The target is an Hpt domain-containing protein from Magnetococcales: MTEEADTLQVHIDQELAEIIPSYLENRHKDILRLTDLLAKRDFETMRVLGHRMKGSGAGYGLEEVSHIGAAMEQAARNQQPEILSTLIQDLVRYLERLEIVYT

The starting binder is a nanobody: QVQLVESGGGLVQAGDSLRLSCAASGRTSDFIYMGWFRQAPGKERERVASIYLLLNLPDYADSVKGRFTISRDNAKRTLYLQMNTLKPEDTAVYYCAARERYRSYYWGQGTQVTVSS

The site is mostly helical. Target residues Pro21, Leu24, Glu25, His28, Ile31, Leu32 and Thr35 form one side, and the stretch from Val92 to Glu99 forms the other, mixing hydrophobic patches with exposed carboxylates. Nanobody numbering is sequential. All structures and binding effects here are computed, and however plausible, none has been measured. Each candidate is compared with the reference, the best design so far.

## Candidate 1: Y33H, S104K

In the binder's CDR1, Tyr33 lies against target His28, Leu95 and Glu96 and hydrogen-bonds to the backbone of Val92 and Glu96. Ser104, in CDR3, hydrogen-bonds to target Glu3 and Glu99. Predicted affinity is much lower. His33 keeps only Glu96, and Lys104 finds no steady partner, so either loss could be responsible.

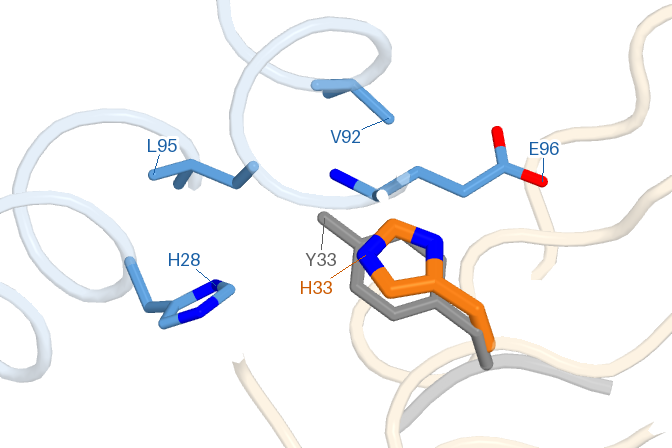
Y33H near target His28, Val92, Leu95 and Glu96, with the old side chain gray, the new one orange and target residues blue. Dashes in these pictures mark polar contacts in a single prediction; the text goes by what most predictions agree on, which may be fewer bonds.

## Candidate 2: D59E, R101K

Binder Asp59, in CDR2, grazes target Arg93, while Arg101, in CDR3, forms a salt bridge with target Glu25. The modelled interaction is essentially unchanged, and the reference stays. Lys101 preserves the bridge and reaches His28. Glu59 pairs with Arg93 but approaches the like-charged Glu96, and binder Tyr105 loses its bond to Glu96, so gains and losses may cancel.

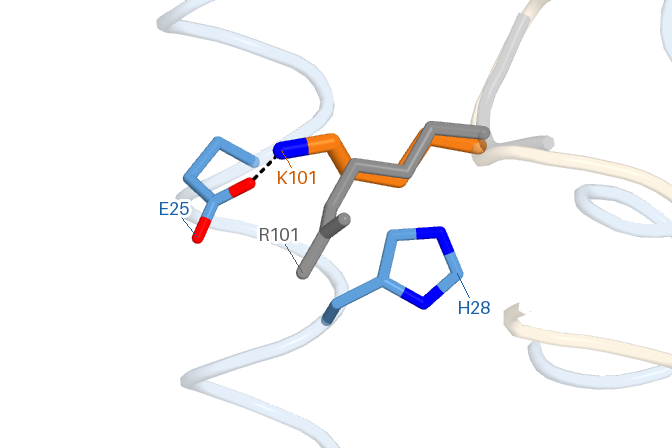
R101K beside target Glu25 and His28.

## Candidate 3: Y33R, Y52F, R101D

Along with binder Tyr33 and Arg101, this changes CDR2's Tyr52, which hydrogen-bonds to target His28 and rests against Ile31 and Val92. The calculation strongly disfavors the combination and cannot place it reliably. Each change has a plausible cost: a charge beside Leu95, a missing hydroxyl at His28, and an acid facing Glu25.

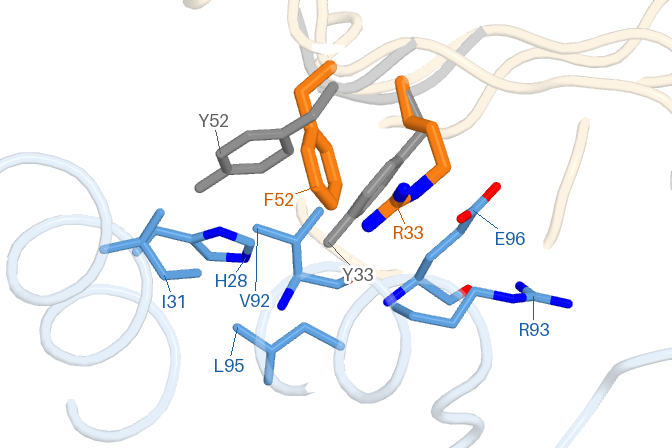
Y52F and Y33R laid onto the earlier design's pose, with target His28, Ile31, Val92, Arg93, Leu95 and Glu96.

## Candidate 4: Y105R

Binder Tyr105, in CDR3, hydrogen-bonds to target Glu96. The change is expected to enhance affinity, and this becomes the reference. Arg105 bonds to the backbone of Glu96, and its positive charge probably suits the acidic surroundings, which include Glu99.

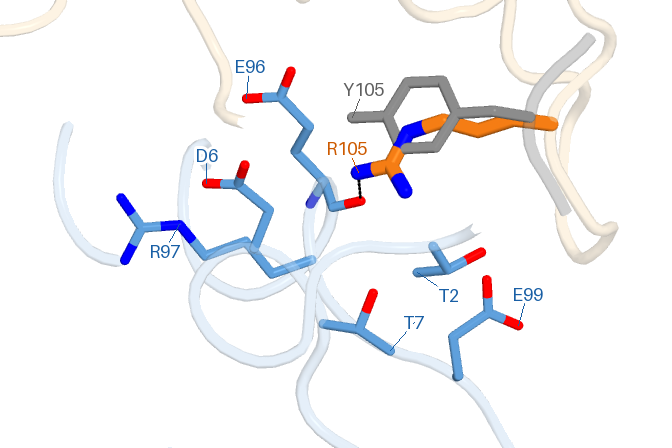
Y105R with target Thr2, Asp6, Thr7, Glu96, Arg97 and Glu99.

## Candidate 5: Y33I, L55P, S104R

Binder Tyr33 spans both sides of the site, CDR2's Leu55 covers target Leu32 and Thr35, and Ser104 now only brushes Glu99. The modelled interaction gets far weaker, with no dependable pose. Losing the ring at 33 or constraining CDR2 with proline could explain it, but the three changes cannot be separated.

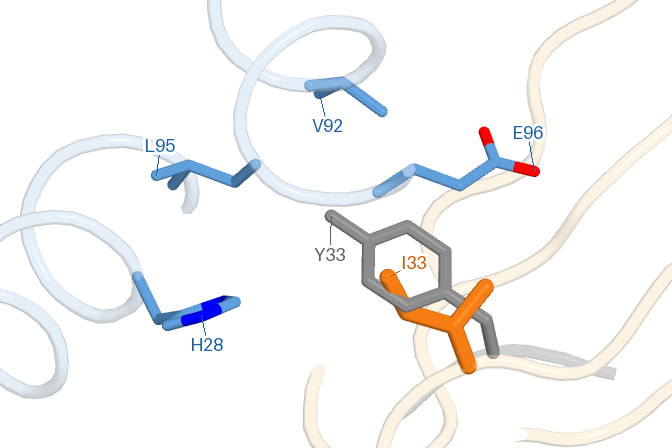
Y33I among target His28, Val92, Leu95 and Glu96.

## Candidate 6: Y33H

Histidine now comes alone, replacing the binder tyrosine that touches target His28, Val92, Leu95 and Glu96. Predicted affinity is lower. His33 retains only Glu96, and binder Arg99 loses its salt bridge to target Glu99. In this setting, the smaller, more polar ring seems to fill the space less well.

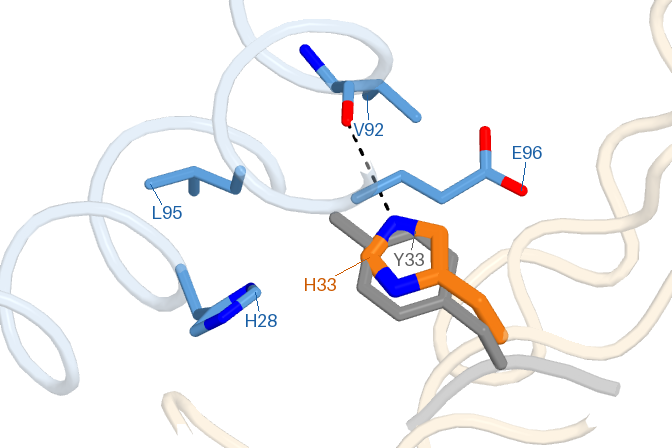
Y33H with target His28, Val92, Leu95 and Glu96.

## Candidate 7: S50A, Y52V

Both binder residues are in CDR2, where Ser50 hydrogen-bonds to target Glu96 and Tyr52 to His28. The pair is expected to reduce affinity sharply, and no convincing complex emerges. Neither replacement can make those side-chain bonds, and valine is probably too short to cover Ile31 and Val92.

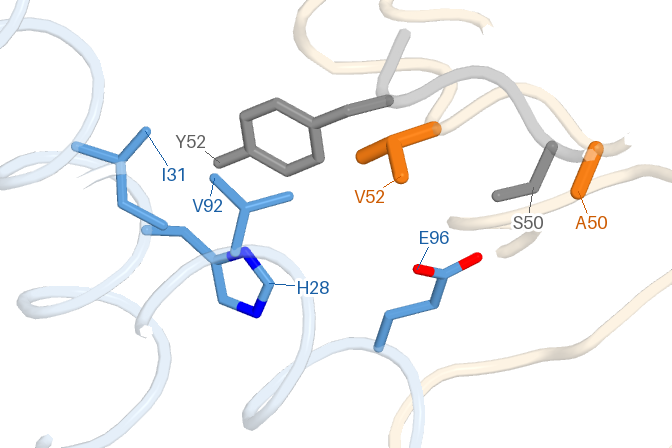
Y52V and S50A near target His28, Ile31, Val92 and Glu96.

## Candidate 8: I32A

Binder Ile32, in CDR1, makes only a glancing contact with target His28 in the reference. The change is strongly disfavored by the calculation. Ala32 still grazes His28, while binder Leu54 loses that residue and Tyr33 settles against Val92. These small shifts do not readily explain so large a drop.

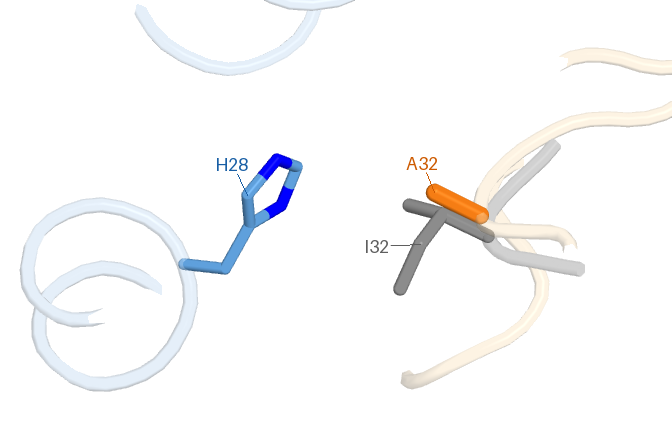
I32A beside target His28.

## Candidate 9: Y102P

Binder Tyr102, in CDR3, leans on target Pro21 and Leu24. Predicted affinity is about the same, and the change is not kept. Pro102 holds Pro21 but gives up Leu24, suggesting that this edge does not require a large aromatic ring.

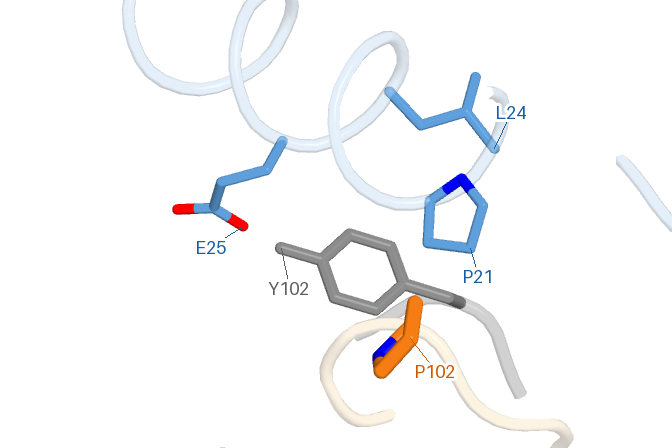
Y102P near target Pro21, Leu24 and Glu25.

## Candidate 10: L55V

Binder Leu55 sits against target Leu32 and Thr35. With valine, the modelled interaction gets weaker. Both contacts survive, and binder Tyr102 gains one with His28, so the likely cost is subtle: a shorter side chain buries less of the hydrophobic patch.

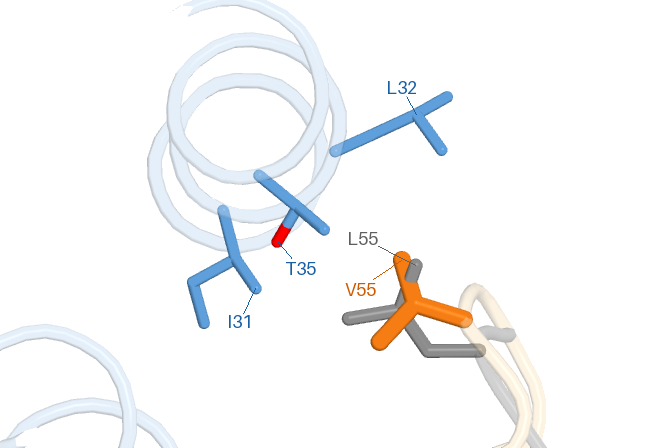
L55V facing target Ile31, Leu32 and Thr35.

## Candidate 11: L55S, S104D

The same leucine over target Leu32 and Thr35 is changed together with binder Ser104, at the fringe of Glu99. Predicted affinity falls a long way. Ser55 scarcely reaches Leu32, and Asp104 has no stable contact. Lost hydrophobic cover fits the valine result, though an acid near Glu99 may also hurt.

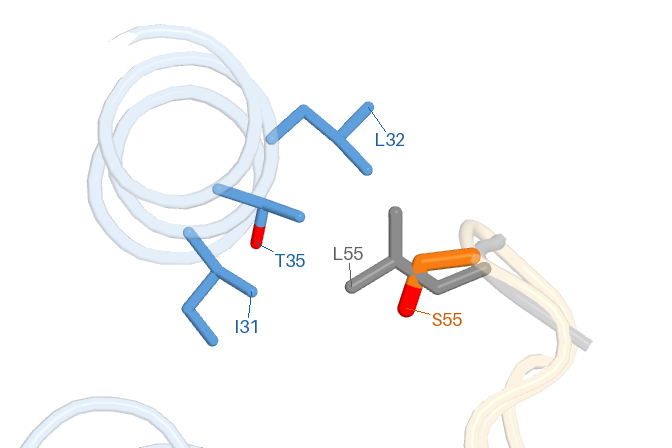
L55S facing target Ile31, Leu32 and Thr35.

## Candidate 12: S50G, Y52L

Binder Ser50 bonds to target Glu96, and Tyr52 engages His28, Ile31 and Val92. The calculation heavily disfavors these replacements and leaves the pose uncertain. Leucine offers more bulk than valine did, but the pair again removes both hydrogen bonds, and glycine may loosen the strand.

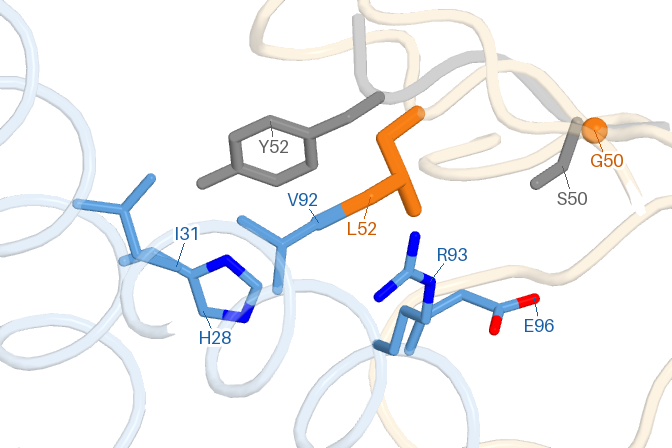
Y52L and S50G with target His28, Ile31, Val92, Arg93 and Glu96.

## Candidate 13: I32A, Y33H, R101V

Binder Ile32 skims target His28, Tyr33 spans His28 to Glu96, and Arg101 pairs with Glu25. Together the changes are favored by the calculation, and all three enter the reference.

His33 now contacts Leu95 and Glu96 and bonds to the Val92 backbone. Val101 trades the salt bridge for close contact with Glu25 and His28. Binder Tyr102 leaves Pro21, while Arg103 reaches Leu24 and the backbone of Leu95 and Leu98. Since I32A and Y33H were each disfavored alone, a reseated CDR3 may be accommodating them, although R101V is never tested by itself.

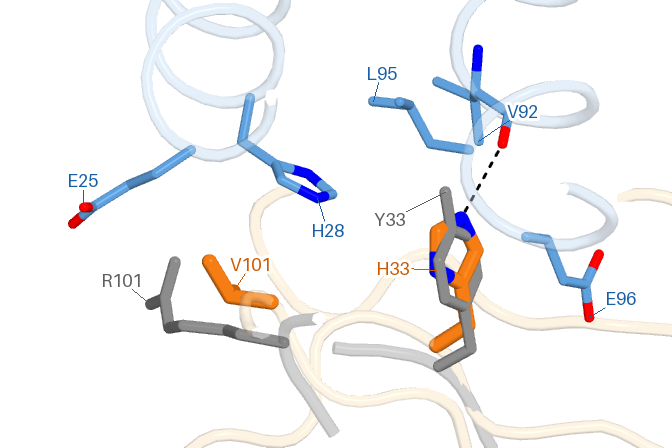
Y33H and R101V with target Glu25, His28, Val92, Leu95 and Glu96.

## Candidate 14: A32G, Y52P, L54R

All three binder residues meet target His28: Ala32 lightly, Leu54 through its aliphatic side chain, and Tyr52 through its ring and hydroxyl. The modelled interaction becomes much weaker, and its geometry is unreliable. Disturbing so much around His28 probably undoes the fit, and proline may also distort CDR2.

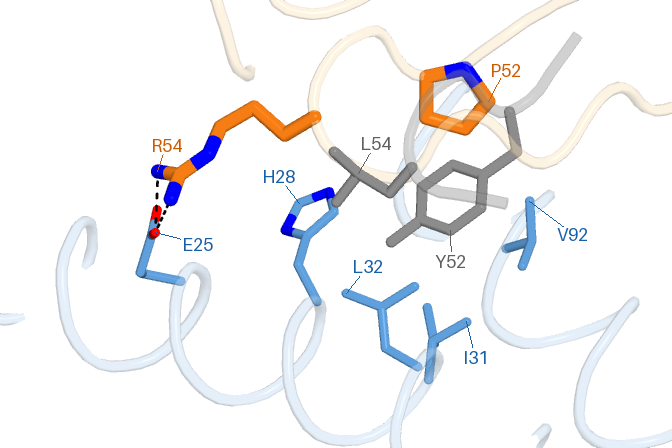
Y52P and L54R near target Glu25, His28, Ile31, Leu32 and Val92.

## Candidate 15: H33F, R103G

Binder His33 touches target Leu95 and Glu96 and bonds to the Val92 backbone. Arg103 contacts Leu24 and bonds to the backbone of Leu95 and Leu98. Predicted affinity is higher, and both changes are carried forward.

Phe33 fits against His28, Val92, Leu95 and Glu96, while Gly103 only brushes Leu24. Binder Arg99 picks up the Leu95 backbone, and Val101 forms a backbone-to-backbone bond with Glu25 as Tyr102 loses its bond there. Framework Arg47 also gains a backbone bond with target Asp6. Fuller hydrophobic contact and a more pliable CDR3 could both contribute.

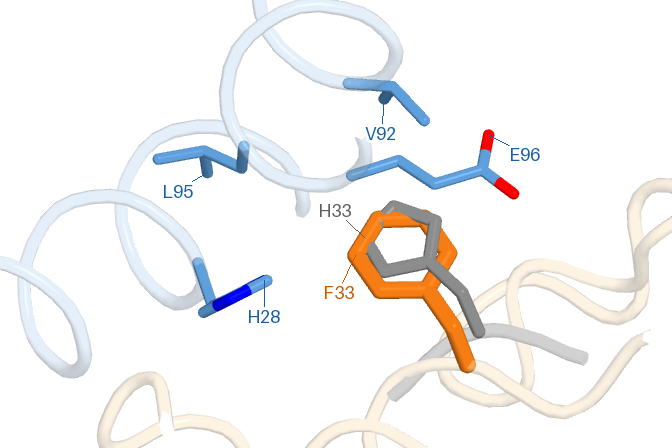
H33F among target His28, Val92, Leu95 and Glu96.

## Candidate 16: A32T, F33R

Binder Ala32 lies at the edge of target His28, and Phe33 nestles between His28, Val92, Leu95 and Glu96. A large reduction in affinity is expected, with no trustworthy pose. Arginine probably suits this partly hydrophobic spot poorly despite nearby Glu96, though threonine may share the cost.

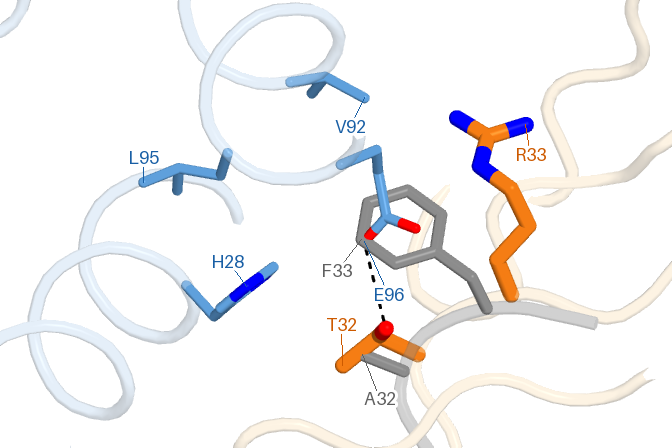
F33R and A32T with target His28, Val92, Leu95 and Glu96.

## Candidate 17: V101Y

Binder Val101 touches target Glu25 and His28, with its backbone bonded to that of Glu25. Tyrosine is disfavored by the calculation. It keeps His28 but loses Glu25 altogether, perhaps because the bulky ring holds the loop away from the helix.

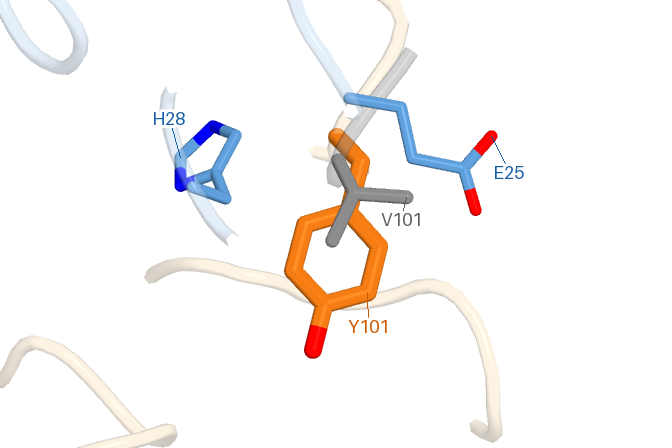
V101Y beside target Glu25 and His28.

## What this target wants

Candidate 15 is the best overall, with a confidently modelled interface and much higher predicted affinity than the start. It carries I32A, Y33F, R101V, R103G and Y105R: QVQLVESGGGLVQAGDSLRLSCAASGRTSDFAFMGWFRQAPGKERERVASIYLLLNLPDYADSVKGRFTISRDNAKRTLYLQMNTLKPEDTAVYYCAAREVYGSRYWGQGTQVTVSS

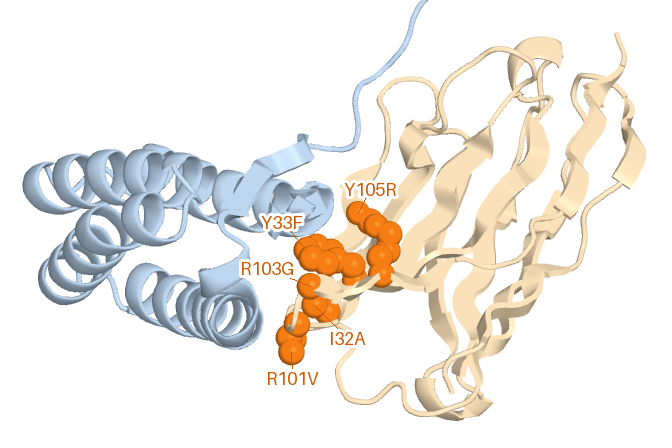
The whole final complex, with the target pale blue, the binder pale orange and side chains that differ from the start as orange spheres.

The predictions favor an aromatic core around target His28, Ile31, Val92 and Leu95, supplied by binder Phe33 and Tyr52, with Leu54 alongside and a full-sized leucine at 55 over target Leu32 and Thr35. They favor keeping Tyr52's bond to His28 and Ser50's to Glu96, although neither residue is changed alone.

In CDR3, the favored arrangement puts a compact valine at 101, close to the Glu25 backbone, and glycine at 103. Binder Arg99 and Arg105 bond to the target backbone around Glu96 and form salt bridges with target Glu99. Position 102 appears more tolerant.

The calculations argue against shortening Leu55 or putting tyrosine at 101, and, from combined changes only, against arginine at 33, losing Tyr52 or placing a charge at 104. Context matters throughout: Ala32 and His33 each lower predicted affinity alone, yet belong to a favored combination with Val101.